Interviewer: What surface does this nanobody cover on its target, a winged helix-turn-helix transcriptional regulator from an unclassified Clostridium?

Designer: One face of a helix, the neighbouring strands, a lysine on another helix and the N-terminal tail. Every structure and binding outcome here is computed, not measured.

Interviewer: The target sequence is MEYGSMFNKNDYVILEMLIAEECNSPYKSLTKQFIIKQSGFSHVKVQQVLKSFLLVGFVKEGTKDGNNKTYYYTDKGKEHYMQVFEYSNEDIEILVENNKENENNN

The starting nanobody, numbered sequentially along its chain, is QVQLQESGGGLVQAGGSLRLSCVASGRTDILDLYVWFRQAPGKERKFVAAIYNSDTLYAESVKGRFTISRDNAKNTVHLQMNSLKPEDTAVYYCHSDDNTGTEDYWGKGTQVTVSS

Folding the sequences together gives this model.
Amino acid sequence: MEYGSMFNKNDYVILEMLIAEECNSPYKSLTKQFIIKQSGFSHVKVQQVLKSFLLVGFVKEGTKDGNNKTYYYTDKGKEHYMQVFEYSNEDIEILVENNKENENNN
Amino acid sequence: QVQLQESGGGLVQAGGSLRLSCVASGRTDILDLYVWFRQAPGKERKFVAAIYNSDTLYAESVKGRFTISRDNAKNTVHLQMNSLKPEDTAVYYCHSDDNTGTEDYWGKGTQVTVSS
Repeated sequence: MEYGSMFNKNDYVILEMLIAEECNSPYKSLTKQFIIKQSGFSHVKVQQVLKSFLLVGFVKEGTKDGNNKTYYYTDKGKEHYMQVFEYSNEDIEILVENNKENENNN
Repeated sequence: QVQLQESGGGLVQAGGSLRLSCVASGRTDILDLYVWFRQAPGKERKFVAAIYNSDTLYAESVKGRFTISRDNAKNTVHLQMNSLKPEDTAVYYCHSDDNTGTEDYWGKGTQVTVSS
């Protein structure tokens, strides 16, 4: 694959979160702080993963939330995620729907 | 509309150096990410290095030997390749996205051949 073993399963949790939250445009994006809170990963881990994803084009910076940078996934990032996990578009729809149910219950 | 053009490839002996350039033209104000990929004959295209603003990322196989840099005044990205090995032989492609990630730009590639 083009990226070999550059990313591990934990890195993909961050990309999965963006996909599940439907953060796919500059105006539909998440702050780093939200990603840290939702993932439970350290600040350093989240910062390193987001930087790497920016550098391979899987995410882009969105509209700032105050002084806070935000991030959203690109089509390239979604396609890569789907290839890695062998997910179809239906699997992505299920991921999104399950995420909405969890947010409503929490 | 954006065009990317690579140059600087050639034939070089192992241990030697080459400097690749990627010149961007057209609406270059929307470009924020530049990536070098390479593809050896019969193999999948592989990530080599990327630059986004001042941040860089390298494939493990090239760390310490290759340096990516950007000259914004000339809309040019360079790949300085030192300590070249025969396994670095490939066509090297320049790639960029626009700042929203919706448009995808590729150069035609430049051949690098490293002889033993």

Binder Ala50, in CDR2, rests against target Leu55. Does A50N favour or disfavour complex formation?

Designer: Strongly disfavours it, by prediction. No reliable binding arrangement emerges, probably because a larger, polar amide fits poorly against leucine.

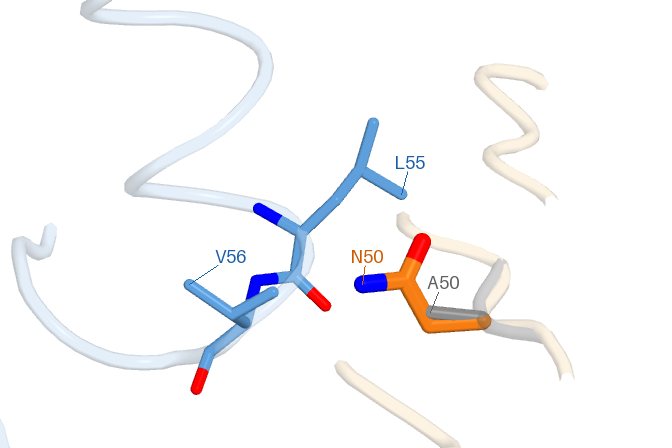
A50N on the lead's pose near target Leu55 and Val56, with the old side chain gray, the new orange and target residues blue. Each close-up shows one of several predicted models, with close polar atoms joined by dashes; the description keeps to bonds found in a majority of the models.

Interviewer: Binder Leu57, in CDR2, nestles against target Met6, Ser52 and Leu55. True or false: the L57P variant binds about as well as the current lead?

Designer: False; predicted binding is far worse, with no dependable pose. Proline likely shortens the hydrophobic reach and distorts the backbone.

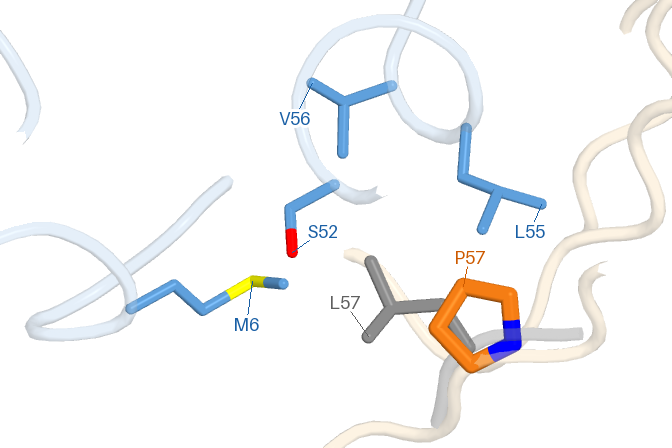
L57P on the lead's pose, with target Met6, Ser52, Leu55 and Val56.

Interviewer: In CDR1, binder Leu33 also leans on target Leu55. Does L33I make a better or worse binder?

Designer: A much worse one, computationally, and its placement is uncertain. Isoleucine branches right beside the backbone, which may not suit this spot.

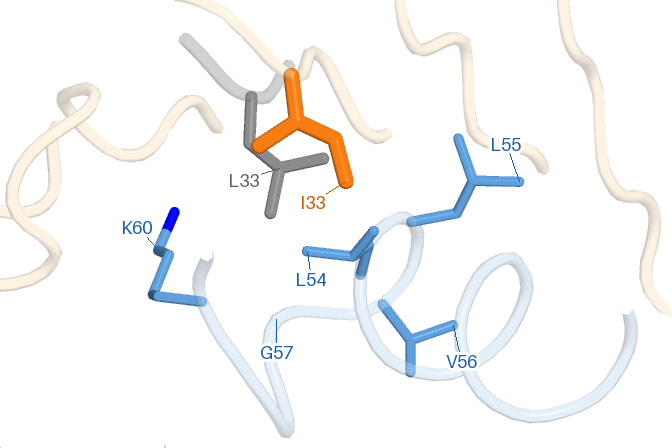
L33I beside target Leu55, Gly57 and Lys60.

Interviewer: Binder Asp97, in CDR3, forms a salt bridge with target Lys76. What does D97G do to the interaction?

Designer: It loosens it greatly in the model, leaving no credible complex. Glycine cannot pair with lysine, which presumably matters.

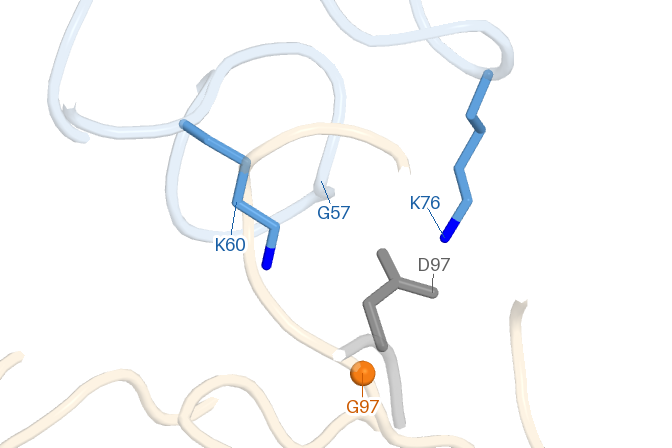
D97G on the lead's pose, with target Gly57, Lys60 and Lys76.

Interviewer: Binder Thr100, in CDR3, has a backbone hydrogen bond with target Tyr72. Does T100S raise, lower or preserve binding?

Designer: It sharply lowers predicted binding, and no firm pose remains. Serine could make the same bond, so the contacts don't explain this.

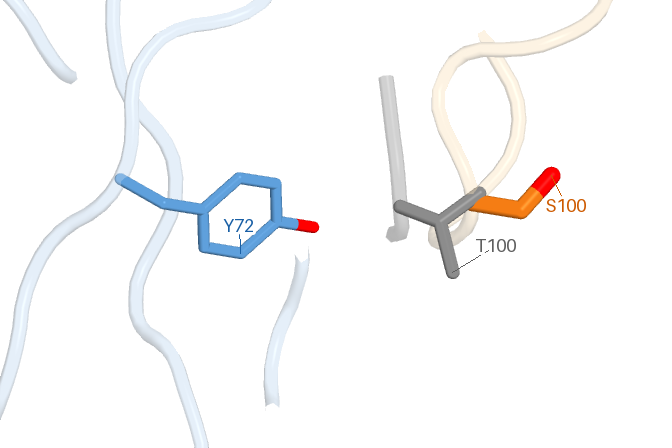
T100S on the lead's pose, beside target Tyr72.

Interviewer: Binder Asp55, in CDR2, lies against target Lys51 and Leu55, forming a salt bridge with the lysine. Is binding favoured by D55V together with T100S, at the Tyr72 contact?

Designer: It is predicted to be heavily disfavoured, without a convincing pose. Valine cannot form the bridge, but T100S is damaging alone, so D55V can't be judged.

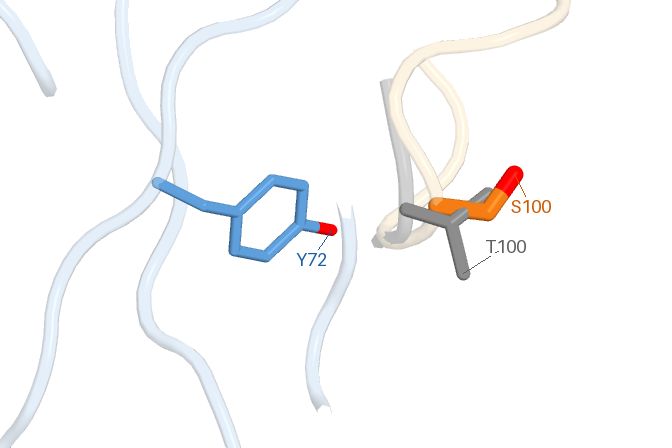
T100S from this pair, on the lead's pose beside target Tyr72.

Interviewer: Binder Gly101, in CDR3, grazes target Lys60 and Thr74. True or false: G101S leaves binding about equal?

Designer: False; it is modelled as far worse, with no settled placement. The loop may need glycine's flexibility or small size.

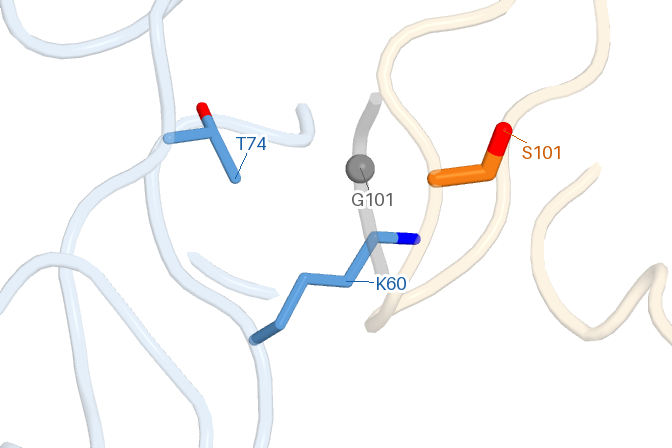
G101S on the lead's pose, near target Lys60 and Thr74.

Interviewer: Binder Tyr52, in CDR2, covers target Leu54 and Leu55 and hydrogen-bonds to Glu61. Binder His95, in CDR3, hydrogen-bonds to target Lys76. Better or worse with Y52F and H95F?

Designer: Far worse in prediction, with no trustworthy complex. Both swaps keep a ring but remove hydrogen-bonding groups; either could be responsible.

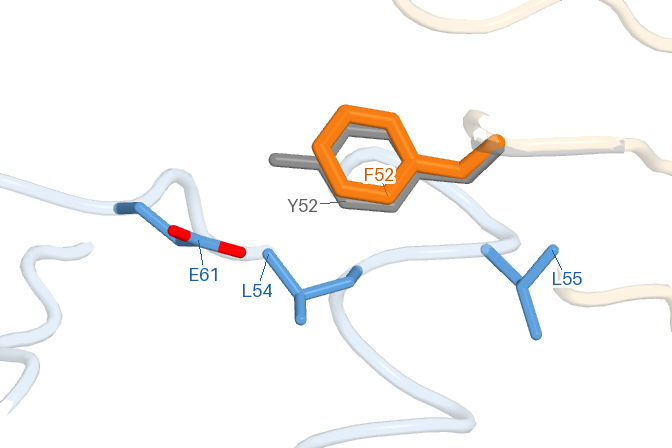
Y52F on the lead's pose, with target Leu54, Leu55 and Glu61.

Interviewer: Back to binder Asp97 and its bridge to target Lys76. What does D97E do?

Designer: It greatly loosens the predicted interaction, and the pose becomes unreliable. The charge is retained, so alongside D97G this suggests that both charge and length matter.

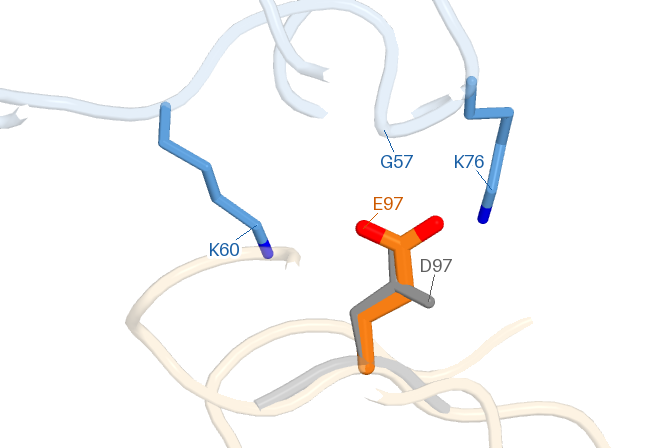
D97E on the lead's pose, with target Gly57, Lys60 and Lys76.

Interviewer: Binder Leu57 meets target Met6, Ser52 and Leu55, while binder Asp98, in CDR3, has a backbone hydrogen bond with target Lys60. Do L57Y and D98T raise, lower or preserve binding?

Designer: They lower computed binding steeply, giving no clear arrangement. Tyrosine may crowd the helix, though this variant alone can't separate the swaps.

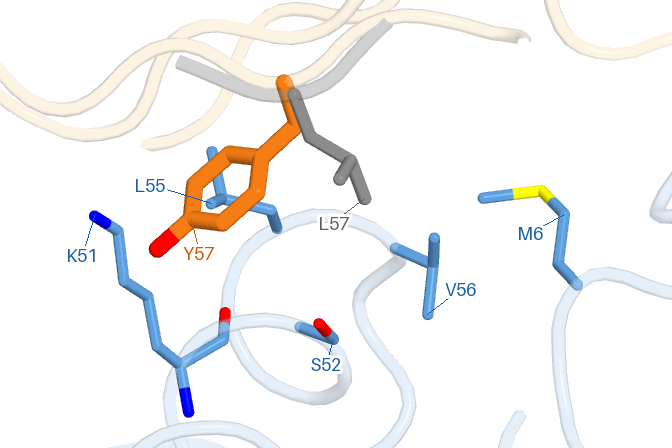
L57Y on the lead's pose, with target Met6, Lys51, Ser52 and Leu55.

Interviewer: Does L33W, replacing the binder leucine against target Leu55, favour the complex?

Designer: The prediction strongly disfavours it and finds no secure pose. Tryptophan is probably too bulky. The starting design remains the current lead.

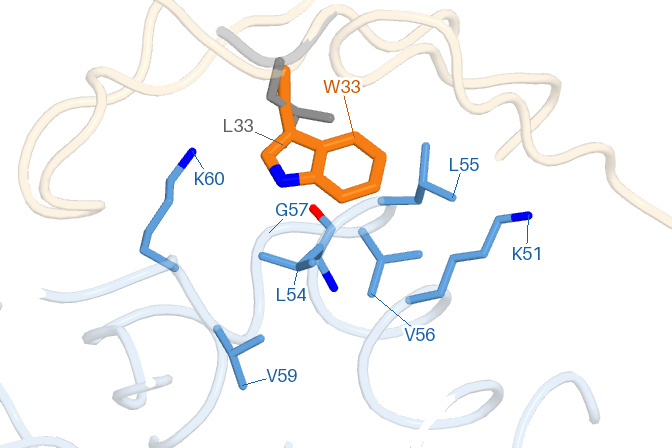
L33W among target Leu54, Leu55, Gly57 and Lys60.

Interviewer: Take D98T alone, at the backbone bond with target Lys60. True or false: it binds about equally?

Designer: False; predicted binding is far better, and it becomes the current lead. Thr98 keeps the same bond, so contacts don't explain the gain; shedding a charge from an acidic loop might help. This also points to L57Y as the problem in the earlier pair.

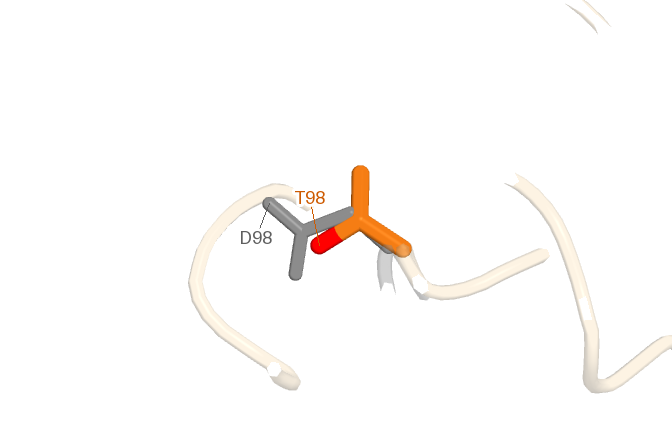
D98T, with no target residue close enough to draw.

Interviewer: In this lead's CDR3, Asn99 brushes target Lys60 and Tyr72, and Gly101 brushes Lys60. Do N99V and G101R make it better or worse?

Designer: Much worse by prediction, with no reliable placement. Arginine near lysine could be repulsive, and G101S suggests glycine is hard to replace, but neither swap is isolated.

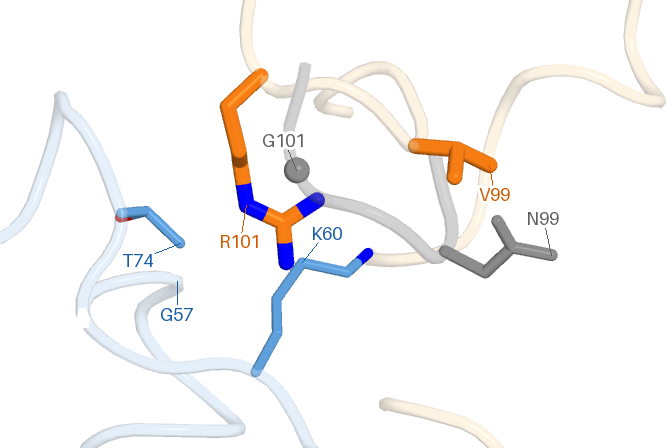
G101R and N99V, with target Gly57, Lys60 and Thr74.

Interviewer: Binder Leu33 rests on target Leu55, and binder Asn99 skims Lys60 and Tyr72. What do L33N and N99I do?

Designer: They tighten the modelled interaction, and both join D98T in the current lead. Asn33 hydrogen-bonds to target Lys60 and the backbone of Leu55, while Ile99 still only skims its neighbours. A small amide plausibly suits the exposed backbone at the helix end, though the credit can't be divided.

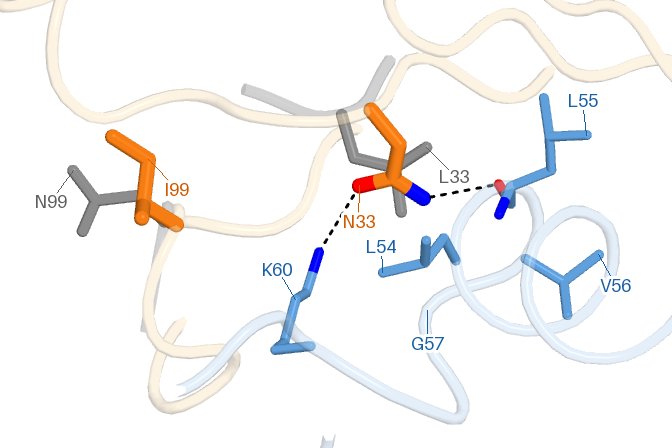
L33N and N99I, with target Leu55, Gly57 and Lys60.

Interviewer: Binder Asp29, in CDR1, has no lasting target contact. Does D29S raise, lower or preserve binding?

Designer: It roughly preserves predicted binding. Serine makes no lasting contact either, which likely explains the indifference. The lead keeps Asp29.

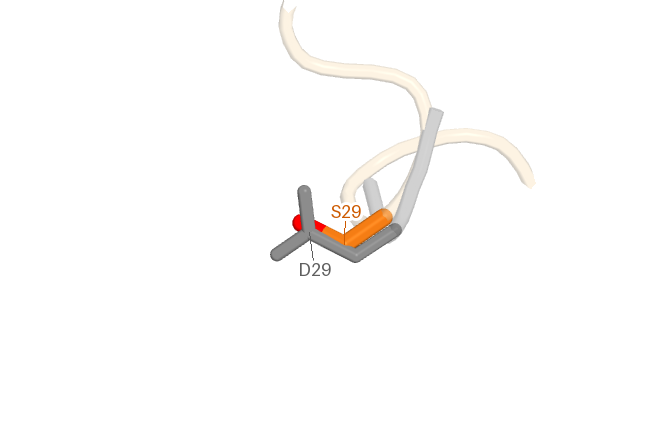
D29S, with no target residue near enough to show.

Interviewer: In the current lead, Thr98 only grazes target Lys60. Is the complex favoured or disfavoured by T98S?

Designer: Neither, in the model, so Thr98 stays. Serine grazes Lys60 too, suggesting that a small, neutral polar residue suffices.

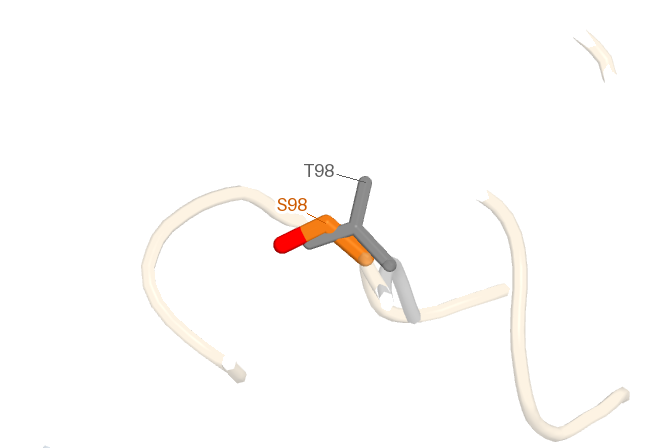
T98S, with no target residue within drawing range.

Interviewer: Binder Leu57 still contacts target Met6, Ser52 and Leu55. True or false: L57V binds about equally?

Designer: False; it is predicted to bind worse. Valine keeps Met6 and Leu55 but loses Ser52. With proline and tyrosine also faring poorly, leucine's length and shape seem to fit best.

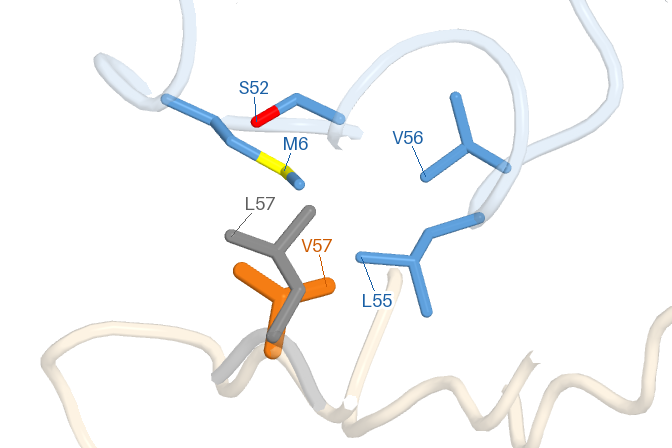
L57V with target Met6, Ser52, Leu55 and Val56.

Interviewer: Binder Asn33 hydrogen-bonds to target Lys60 and the Leu55 backbone. Better or worse with N33I?

Designer: Far worse, as computed. Isoleucine loses those bonds and only brushes target Leu54, Leu55, Gly57 and Lys60. Binder Tyr52 also loses Leu54, and Thr100 its bond with Tyr72. Since Ile99 is still present, this supports a real role for Asn33, and isoleucine's shape again seems awkward here.

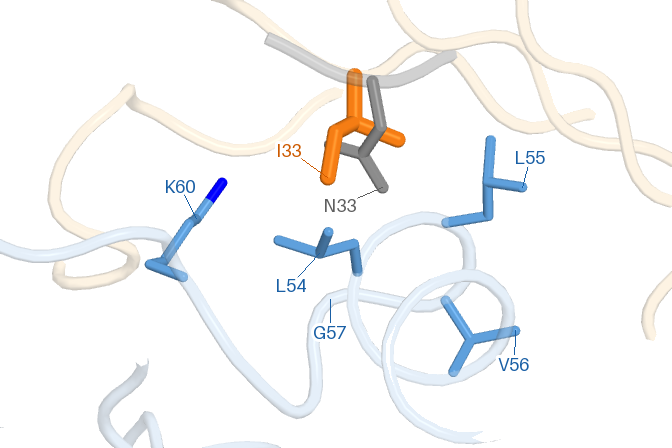
N33I beside target Leu54, Leu55, Gly57 and Lys60.

Interviewer: Binder Tyr58, in CDR2, lightly contacts target Met6, as Gly101 does Lys60 and Thr74. What do Y58I and G101I do?

Designer: They greatly loosen the predicted interaction. Neither isoleucine holds a contact, and the Thr100 bond with target Tyr72 disappears. The framework gains contacts, Phe37 and Arg45 with target Glu2 and Lys46 with the Met1 backbone, but these don't compensate. Losing glycine may disturb CDR3, although Y58I could contribute.

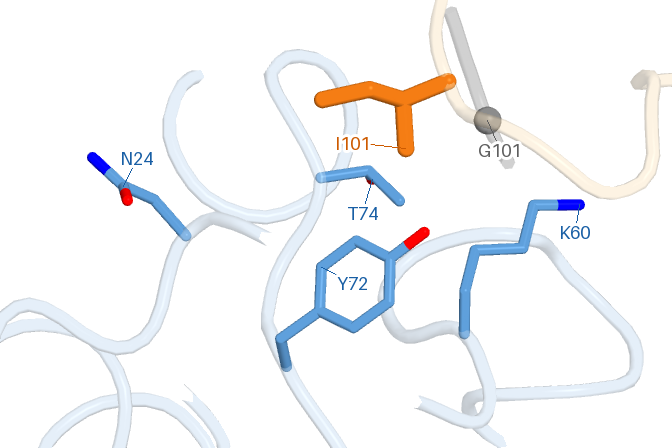
G101I with target Asn24, Lys60, Tyr72 and Thr74.

Interviewer: Which design comes out best overall?

Designer: The one carrying L33N, D98T and N99I, which has a confidently modelled interface and is predicted to bind far better than the start.

Its sequence is QVQLQESGGGLVQAGGSLRLSCVASGRTDILDNYVWFRQAPGKERKFVAAIYNSDTLYAESVKGRFTISRDNAKNTVHLQMNSLKPEDTAVYYCHSDTITGTEDYWGKGTQVTVSS

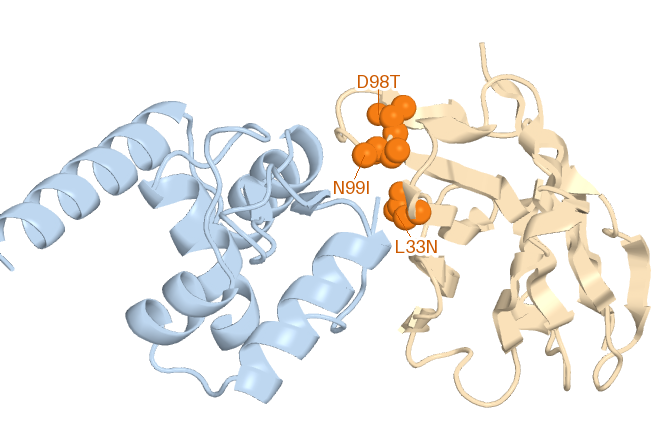
The final complex, with the target pale blue, the binder pale orange and the changed side chains as orange spheres.

Interviewer: What does this target want from a binder?

Designer: The predictions favour a close hydrophobic fit around target Leu55, supplied by binder Ala50, Tyr52 and Leu57, with Asn33 bonding to that residue's backbone and to Lys60. Around this core, binder Asp32 pairs with target Lys60, Asp55 with Lys51, and His95 and Asp97 with Lys76, while Tyr52 bonds to Glu61 and Thr100 to Tyr72. Framework residues, notably Phe37, Arg45 and Phe47, hold the target's N-terminal tail, though no swap tests them.

In CDR3, the predictions favour aspartate at 97, threonine or serine at 98, threonine at 100 and glycine at 101. They disfavour isoleucine or tryptophan at 33, asparagine at 50, and proline, valine or probably tyrosine at 57. Even conservative swaps such as D97E and T100S are predicted to be costly.